# An antibody Fv against a Gemmataceae BON domain-containing protein

The target is a BON domain-containing protein from Gemmataceae, possibly a single domain of it.

Target sequence: MLHTPTGPVHVLPAHAAEPESTALLLAADIRLRHRGLLRELCIEVRDGGAVLHGHAVSYYGKQMALHEARRIGIAVVANRIVVDH

Starting Fv: VH: EVQLVESGGDLVKPGGSLKLSCAASGFTFSNYVMSWVRQTPDKRLEWVATILSVTGDTYYPDTVKGRFTISRDNAKNTLYLQMSSLKSEDTAMYYCTRPRLDLSLGDAGLEYWGQGTSVTVSS VL: NIMMTQSPSSLAVSAGEKVTMNCKSSQSVLDEFENINYLAWYQQKPGQSPKLLIYWASTRDSGVPDRFTGSGSGTDFTLTISSVQTEDLAVYYCHQDYDVDPQTFGGGTKLEIK

Predicted starting complex, target first:
């Protein structure tokens, strides 16, 4: 990490809900579109970006979660989703 | 108390356009995926459109894709369905629906339905 | 697309009788990873909007009487009314949202009370 920005970082898309609720609703939106691939998807918001947590049935599922988060503008700094099997 | 109230149904000619509204109250509208479901005269139920809560992604069956547009105004707690190039097959009662939401497990069924607004497409 | 087939299309029973109706999907609606069937049942009484009865195949929505029981998994599902009451006169629909694009409904089972 060369230099950490000093200002606030807007990790999540603009939404009327509180940031914690927005993260939960985004995870629900992603899981709705990708039934059978993910379990317990959680988006942890950090100062410099987001960390993805949860379980995926396959590496494809893990990568699909990352793809979806990036598509909607989330700055993912780590993908910590655990692949089961 | 959750309420969904549809309006804007009318008699229109084939090829016409119509915009339906659904006024929502009693819940945090912006948190919910919202859908339109229609019931044709033979009593069959057909899903028509869905709009996601945060991403705003929209989905349509092939029967209406390109002709119907779902949208929402979260500041007004209102869901819309813009219909164009209407056909006689679009004649139905149109319902606004909201799912049950479990933040751990996601959406589960269409828990609330409005009273419906009637659309008739006829010469 | 996941096609939903309901049977029978209609039936008539006397109050107090047990009723069973079926819903079959052309593809599994079970999320095996979460162990959730994305299958719901709705009741539509004459002149009314549909009302959610059962979600996740077997969970009753709030306020739904115990006489309504949902069962089944994967592709084969059953709605049972253990002792039919006169107010149960309705059309019953099954619905899948495993594949939300498109979501699909069964054709309905009309229940009449003799």
């Amino acid at each position: 990490m060369l230099h950490t920005p000093t200002g606030p970082v807007h990790v999540l898309p603009a939404h009327a809900a509180e940031p914690e609720s927005t993260a939960l609703l985004l995870a629900a939106d992603i899981r709705l579109r990708h039934r059978g691939l993910l379990r317990e998807l959680c988006i942890e918001v950090r100062d410099g970006g987001a960390v993805l947590h949860g379980h995926a049935v396959s590496y494809y599922g893990k990568q699909m979660a990352l793809h979806e988060a990036r598509r909607i503008g989330i700055a993912v700094v780590a993908n910590r989703i655990v692949v089961d099997h | 108390e959750v309420q969904l109230v549809e309006s804007g149904g009318d008699l229109v000619k084939p090829g016409g356009s119509l915009k339906l509204s659904c006024a929502a109250s009693g819940f945090t509208f912006s948190n919910y995926v919202m859908s339109w479901v229609r019931q044709t005269p033979d009593k069959r139920l057909e899903w028509v459109a869905t709009i996601l809560s945060v991403t705003g992604d929209t989905y349509y069956p092939d029967t209406v894709k390109g002709r119907f547009t779902i949208s929402r105004d979260n500041a007004k707690n209102t869901l819309y369905l813009q219909m164009s190039s209407l056909k006689s097959e679009d004649t139905a009662m149109y319902y606004c629906t909201r799912p049950r939401l479990d933040l751990s497990l996601g959406d589960a069924g269409l828990e609330y339905w409005g009273q419906g607004t009637s659309v008739t497409v006829s010469s | 697309n996941i096609m939903m087939t309901q049977s029978p299309s209609s039936l008539a029973v006397s109050a107090g009788e047990k009723v069973t109706m079926n819903c079959k999907s052309s593809q599994s609606v079970l999320d095996e990873f979460e162990n959730i069937n994305y299958l719901a049942w709705y009741q539509q009484k004459p002149g009314q909007s549909p009302k959610l009865l059962i979600y996740w195949a077997s969970t009753r929505d709030s306020g739904v009487p115990d006489r309504f029981t949902g069962s089944g998994s994967g592709t084969d599902f059953t709605l049972t009314i253990s002792s039919v009451q006169t107010e149960d006169l309705a059309v019953y629909y099954c619905h899948q949202d495993y594949d939300v694009d498109p979501q699909t409904f069964g054709g309905g089972t009309k229940l009449e009370i003799k």

Numbering runs sequentially along each chain. The site is a helical face carrying target Leu24, Leu25, Asp29, Arg31, Leu32 and Arg33, with Arg71 and Ile72 nearby, flanked by loops around His15, Arg35 and Val57. The heavy chain covers most of the helical face, and the light chain reaches the Arg35 and Val57 loops. Every structure and binding verdict here comes from computation, not experiment.

## Heavy-chain L52W/L101I/L103I, light-chain Y38F

This mutant is a far poorer predicted binder than the start, with no reliable placement on the target. Tryptophan may crowd target Asp29, where heavy-chain Leu52 rests, and light-chain Phe38 lacks the hydroxyl that bonds to target Arg35. Neither effect is isolated.

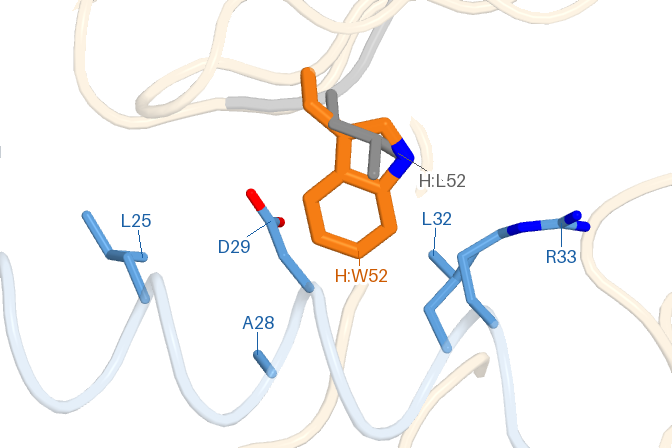
Heavy-chain L52W overlaid on the earlier pose near target Asp29 and Arg33, with the old side chain gray, the new orange and the target blue. Each close-up shows one of several predicted models, with close polar atoms joined by dashes; the text follows the consensus of the predictions, so the two can differ.

## Heavy-chain N31S/D57S, light-chain D31Y/F33V

Again the result is a much poorer predicted binder, its pose uncertain. Heavy-chain Ser57 cannot keep aspartate's salt bridge to target Arg71. Light-chain Asp31, which hydrogen-bonds to the target's Gly36 backbone, and Phe33, which nestles among target Leu37, Leu38, Arg39, His55, Ala56, Val57 and Asp84, are also gone.

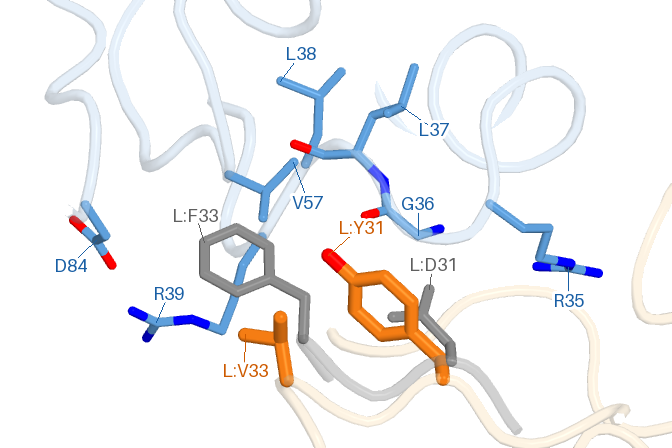
Light-chain F33V/D31Y overlaid on the earlier pose by target Gly36, Leu38 and Val57.

## Heavy-chain S30P/S53A, light-chain F33L/Y98E

These changes make a far poorer predicted binder that cannot be placed dependably. Leucine may fill the light-chain Phe33 pocket less well than a flat ring, while proline could distort the heavy-chain backbone that bonds to target His15.

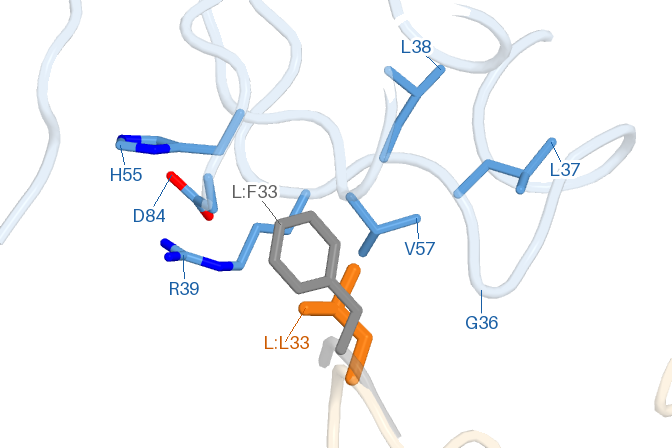
Light-chain F33L among target Leu37, Leu38, Arg39 and His55.

## Light-chain F33V/Y38E

The pair yields a far poorer predicted binder without a trustworthy pose. Both changes remove aromatic rings, one from the pocket and one from target Arg35. Glutamate complements arginine's charge but offers no comparable flat surface.

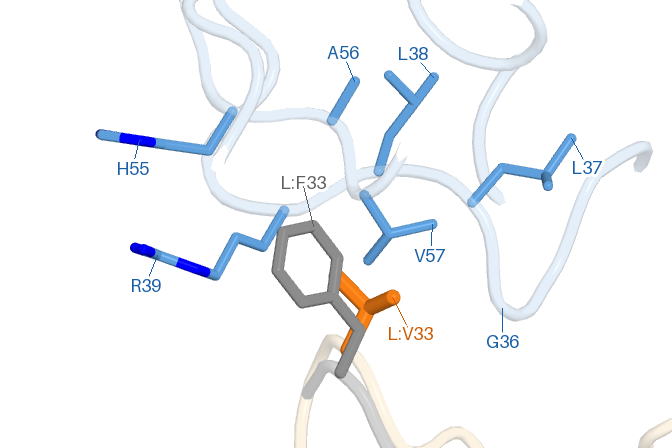
Light-chain F33V beside target Leu38, Arg39 and Val57.

## Heavy-chain L52H/V54Q, light-chain Y38K/V100I

This is a much poorer predicted binder, and its position is unresolved. Polar glutamine replaces heavy-chain Val54 against target Leu25 and Leu26, and light-chain Lys38 would bring positive charge toward target Arg35. Either could contribute.

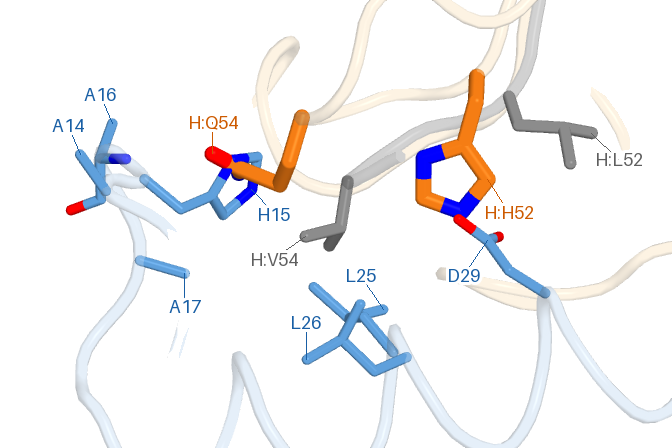
Heavy-chain V54Q/L52H overlaid on the earlier pose near target His15, Leu25 and Asp29.

## Heavy-chain G106D, light-chain D31Y

A far poorer predicted binder results, with no credible pose. Tyrosine probably cannot reproduce light-chain Asp31's bond to target Gly36, and aspartate may not fit where heavy-chain Gly106 grazes target Arg31.

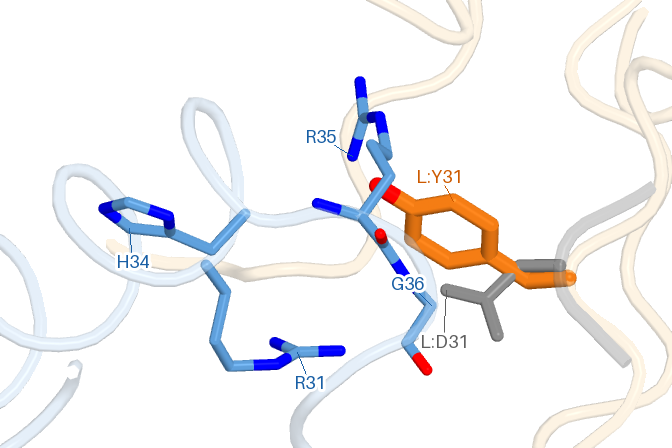
Light-chain D31Y overlaid on the earlier pose by target Arg35 and Gly36.

## Heavy-chain L103I, light-chain D97E

This mutant is a comparable predicted binder, so the start remains the running best. Heavy-chain Ile103 adds target Leu25 to the existing Leu24 contact. Light-chain Glu97 keeps its backbone hydrogen bond to target Arg35 but loses the salt bridge. Gain and loss may cancel.

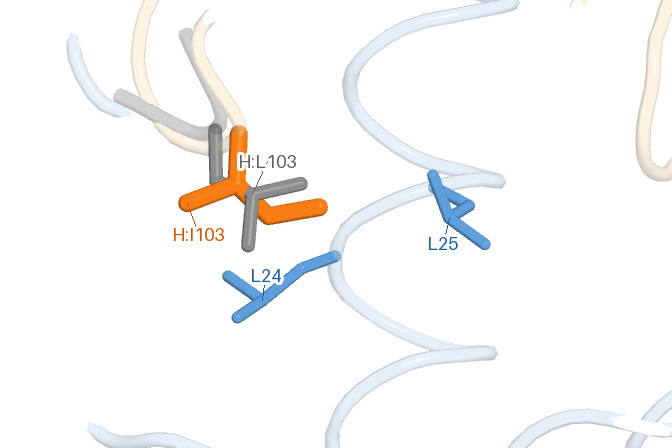
Heavy-chain L103I against target Leu24 and Leu25.

## Heavy-chain D57E, light-chain D99N

Together these give a better predicted binder, which becomes the running best. Heavy-chain Glu57, one methylene longer, bridges to target Arg33 as well as Arg71. Light-chain Asn99 lightly brushes target Leu32, Arg33 and Arg35, where aspartate made no steady contact.

Heavy-chain Tyr59 and Asp107 lose packing against target Arg33 and Leu32 respectively, and light-chain Asp97 loses its salt bridge. The added bridge is a plausible but unisolated source of the gain.

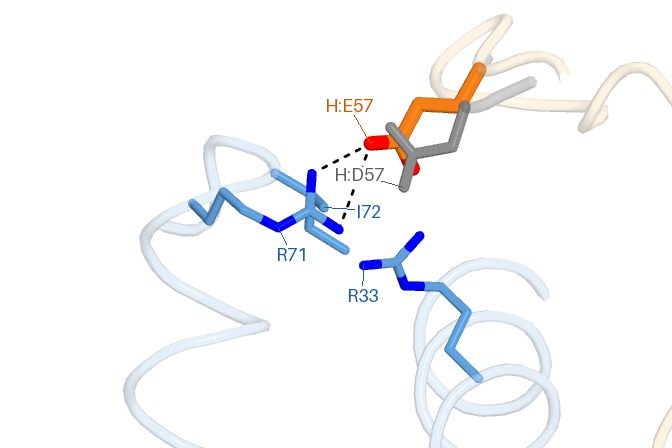
Heavy-chain D57E with target Arg33, Arg71 and Ile72.

## Heavy-chain L103Y, light-chain D31S/Y98N/N99R

Against the new running best, this is a far poorer predicted binder, with no settled pose. Heavy-chain Tyr103 may be too bulky beside target Leu24. The light chain gives up Asp31 and the Tyr98 ring, and adds arginine near target Arg33 and Arg35.

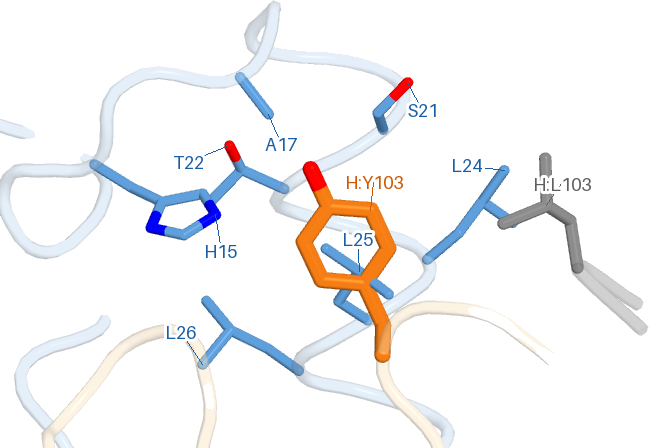
Heavy-chain L103Y overlaid on the earlier pose near target Ser21, Leu24 and Leu25.

## Heavy-chain Y59F/L101G/G106A, light-chain P102S

The mutant is a better predicted binder and is carried forward. Heavy-chain Phe59 lies against target Arg33, which tyrosine was only skimming. Heavy-chain Gly101 gives up leucine's contact with target Leu25, and neither heavy-chain Ala106 nor light-chain Ser102 touches the target steadily.

Elsewhere in the heavy chain, Asn31 gains a hydrogen bond to target His15, and Asp107 gains a salt bridge to target Arg31 and contact with Leu32, while Leu105 loses its backbone bond to Arg31. A resettled CDR-H3 loop may explain part of the gain.

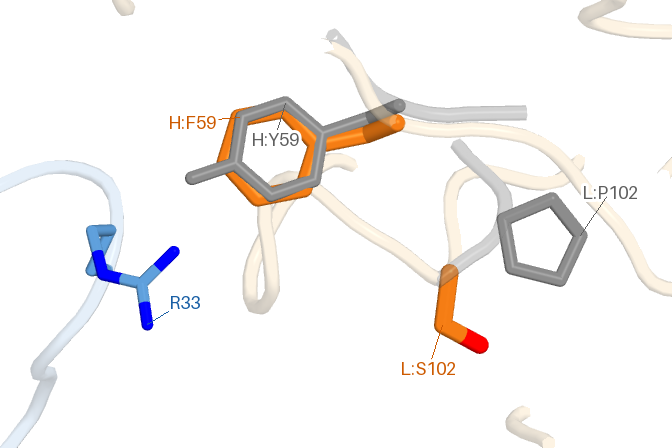
Heavy-chain Y59F and light-chain P102S, shown with target Arg33.

## Heavy-chain S30L/F59S, light-chain F33P/V100I

Here the changes produce a far poorer predicted binder. Light-chain Pro33 touches target Gly36, Leu38, Arg39 and Val57 but misses Leu37, His55, Ala56 and Asp84, suggesting an underfilled pocket. Heavy-chain Ser59 hardly reaches target Arg33, and Leu30 trades a backbone bond to target His15 for packing against His15 and Ala16. Light-chain Ile100 keeps valine's contacts.

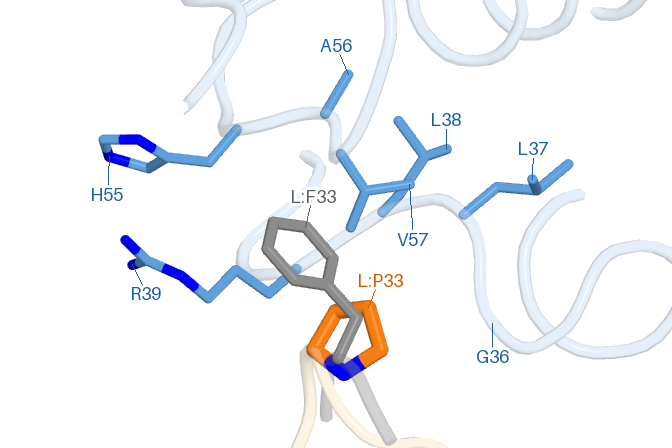
Light-chain F33P beside target Gly36, Leu38, Arg39 and Val57.

## Heavy-chain T55G, light-chain D31E

This pair is a much poorer predicted binder and lacks a dependable pose. Glycine removes the heavy-chain side chain resting on target Ile72. Light-chain Glu31 preserves charge but may be too long to bond with the target's Gly36 backbone.

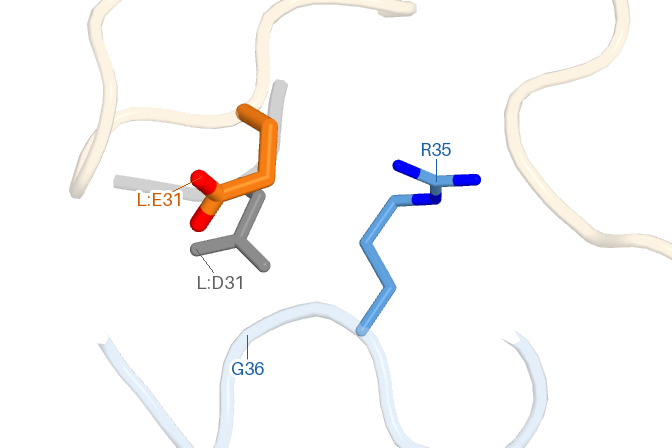
Light-chain D31E next to target Arg35 and Gly36.

## Heavy-chain D102I, light-chain E34F

Replacing these acids gives a far poorer predicted binder, with no clear docking position. Light-chain Phe34 cannot form glutamate's salt bridge to target Arg31. Heavy-chain Asp102 lies against target Leu25, a setting that might suit isoleucine, so the lost bridge is the likelier suspect.

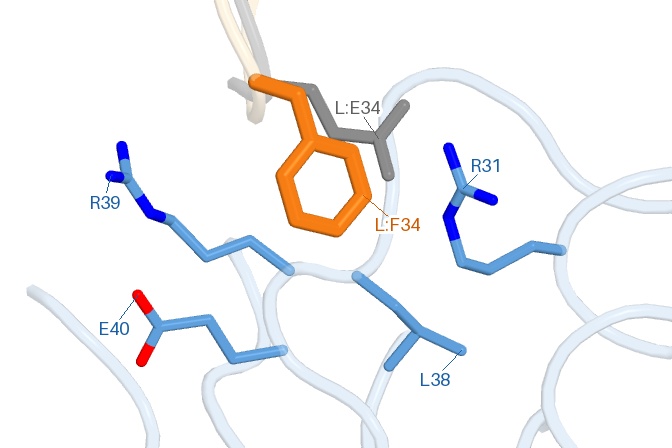
Light-chain E34F overlaid on the earlier pose near target Arg31 and Arg39.

## Heavy-chain E57Y/L103H, light-chain D97L/Y98P

The combination is a far poorer predicted binder whose placement is unreliable. Heavy-chain Tyr57 removes the charge paired with target Arg33 and Arg71, and His103 brings polarity to target Leu24 and Leu25. Light-chain Leu97 and Pro98 may disturb the backbone that holds target Arg35.

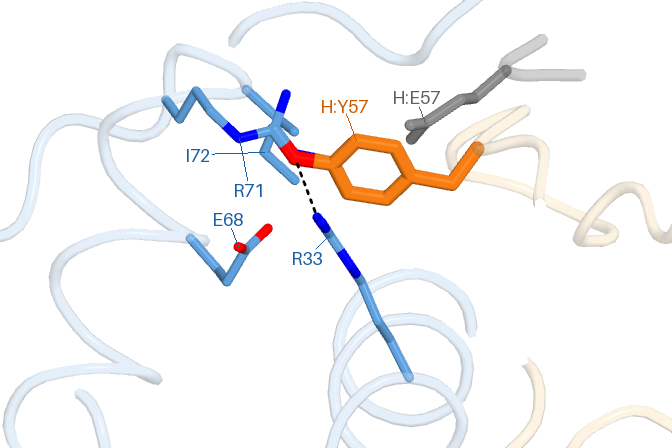
Heavy-chain E57Y near target Arg33, Glu68 and Arg71.

## Heavy-chain E57D/F59Y/A108S, light-chain Y98L

This mutant is a poorer predicted binder. Heavy-chain Asp57 keeps both salt bridges, so glutamate's length is not required for them, and Tyr59 adds a hydrogen bond to target Arg33.

However, light-chain Leu98 only grazes target Arg35, losing tyrosine's packing and backbone bond, and light-chain Tyr38 loses its bond to that arginine. Heavy-chain Ser108 makes only faint contact there, and Asn31 releases target His15. These losses seem to outweigh new backbone bonds from heavy-chain Val54 and Thr55 to target Asp29.

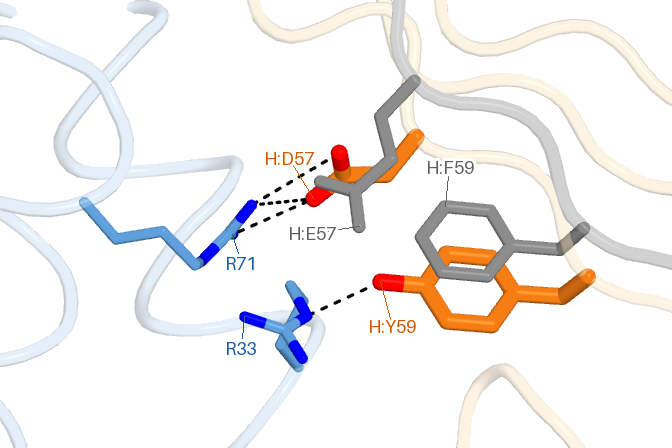
Heavy-chain E57D/F59Y with target Arg33 and Arg71.

## Heavy-chain Y32S/V33K/F59Y/G109T

A better predicted binder emerges and becomes the running best. In the heavy chain, Lys33 lies against target Leu32, which valine scarcely reached, probably using its long aliphatic stem. Tyr59 both contacts and hydrogen-bonds to target Arg33, though the same change also appears in the preceding, poorer mutant. Ser32 and Thr109 make no steady contact.

CDR-H3 contacts shift too: Ser104 gains a backbone bond to target Arg31, and Ala106 settles against target Ala28 and Arg31, while Asp107 loses its salt bridge and packing. No single change can take the credit.

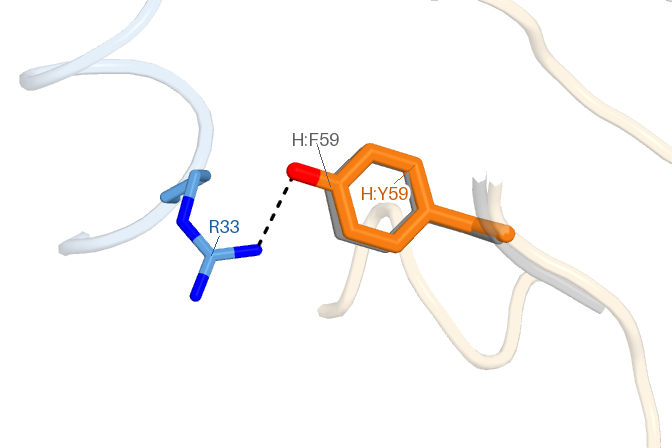
Heavy-chain F59Y beside target Arg33.

## Heavy-chain S53L/L103T/S104D, light-chain E34S

These changes leave a far poorer predicted binder with an uncertain pose. Heavy-chain Thr103 offers less nonpolar surface to target Leu24 and Leu25. Light-chain Ser34 gives up the salt bridge to target Arg31, and heavy-chain Asp104 may disturb the backbone bond to that same arginine.

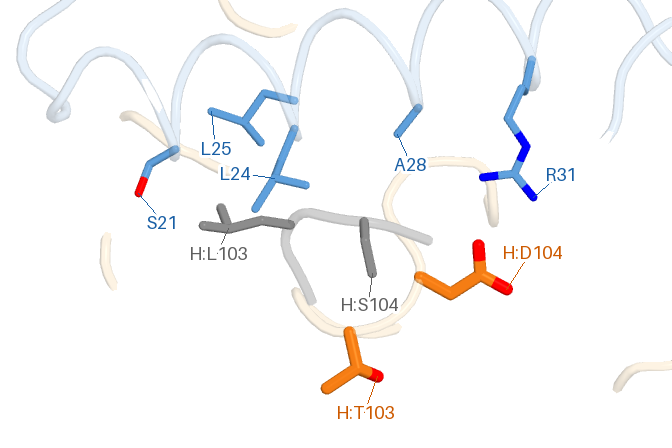
Heavy-chain L103T/S104D overlaid on the earlier pose near target Leu24, Leu25 and Arg31.

## The resulting design

The best design overall carries heavy-chain Y32S/V33K/D57E/L101G/G106A/G109T and light-chain D99N/P102S, with heavy-chain Tyr59 restored. It is a far better predicted binder than the start, and its interface is modelled with confidence.

Final Fv: VH: EVQLVESGGDLVKPGGSLKLSCAASGFTFSNSKMSWVRQTPDKRLEWVATILSVTGETYYPDTVKGRFTISRDNAKNTLYLQMSSLKSEDTAMYYCTRPRGDLSLADATLEYWGQGTSVTVSS VL: NIMMTQSPSSLAVSAGEKVTMNCKSSQSVLDEFENINYLAWYQQKPGQSPKLLIYWASTRDSGVPDRFTGSGSGTDFTLTISSVQTEDLAVYYCHQDYNVDSQTFGGGTKLEIK

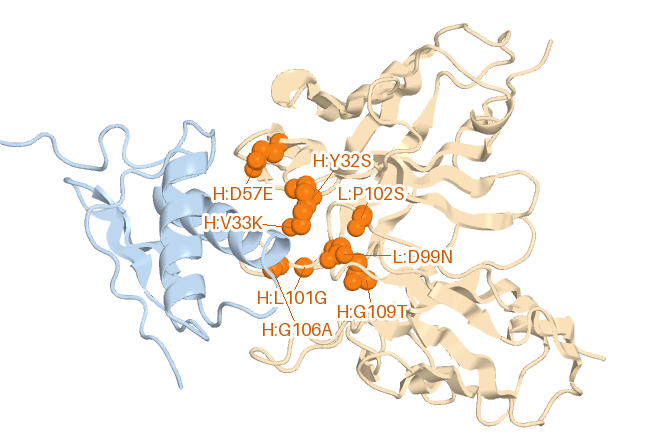
The final complex, with the target pale blue, the binder pale orange and side chains differing from the start as orange spheres.

## What the predictions favor

Because every mutant combines changes, these preferences are inferences. The predictions favor acids and aromatic rings around the target's arginines. Heavy-chain Glu57 pairs with Arg71, light-chain Glu34 with Arg31, and tyrosine or phenylalanine at heavy-chain 59 covers Arg33. Light-chain Tyr38, Asp97 and Tyr98 surround Arg35.

They also favor light-chain Phe33 in the pocket by target Leu38 and Val57, and the short light-chain Asp31 at target Gly36. Every mutant altering either is a far poorer predicted binder.

Along the helix, aliphatic surfaces suit the target's leucines: heavy-chain Val54 and leucine or isoleucine at 103 for the Leu24 to Leu26 patch, with heavy-chain Lys33, Ala106 and light-chain Val100 at Leu32. Heavy-chain Ser30 and Asn31 hydrogen-bond to target His15.

The predictions argue against shrinking the pocket-filling ring, stripping rings or acids from the arginine contacts, and putting polar or oversized side chains against the Leu24 to Leu26 patch.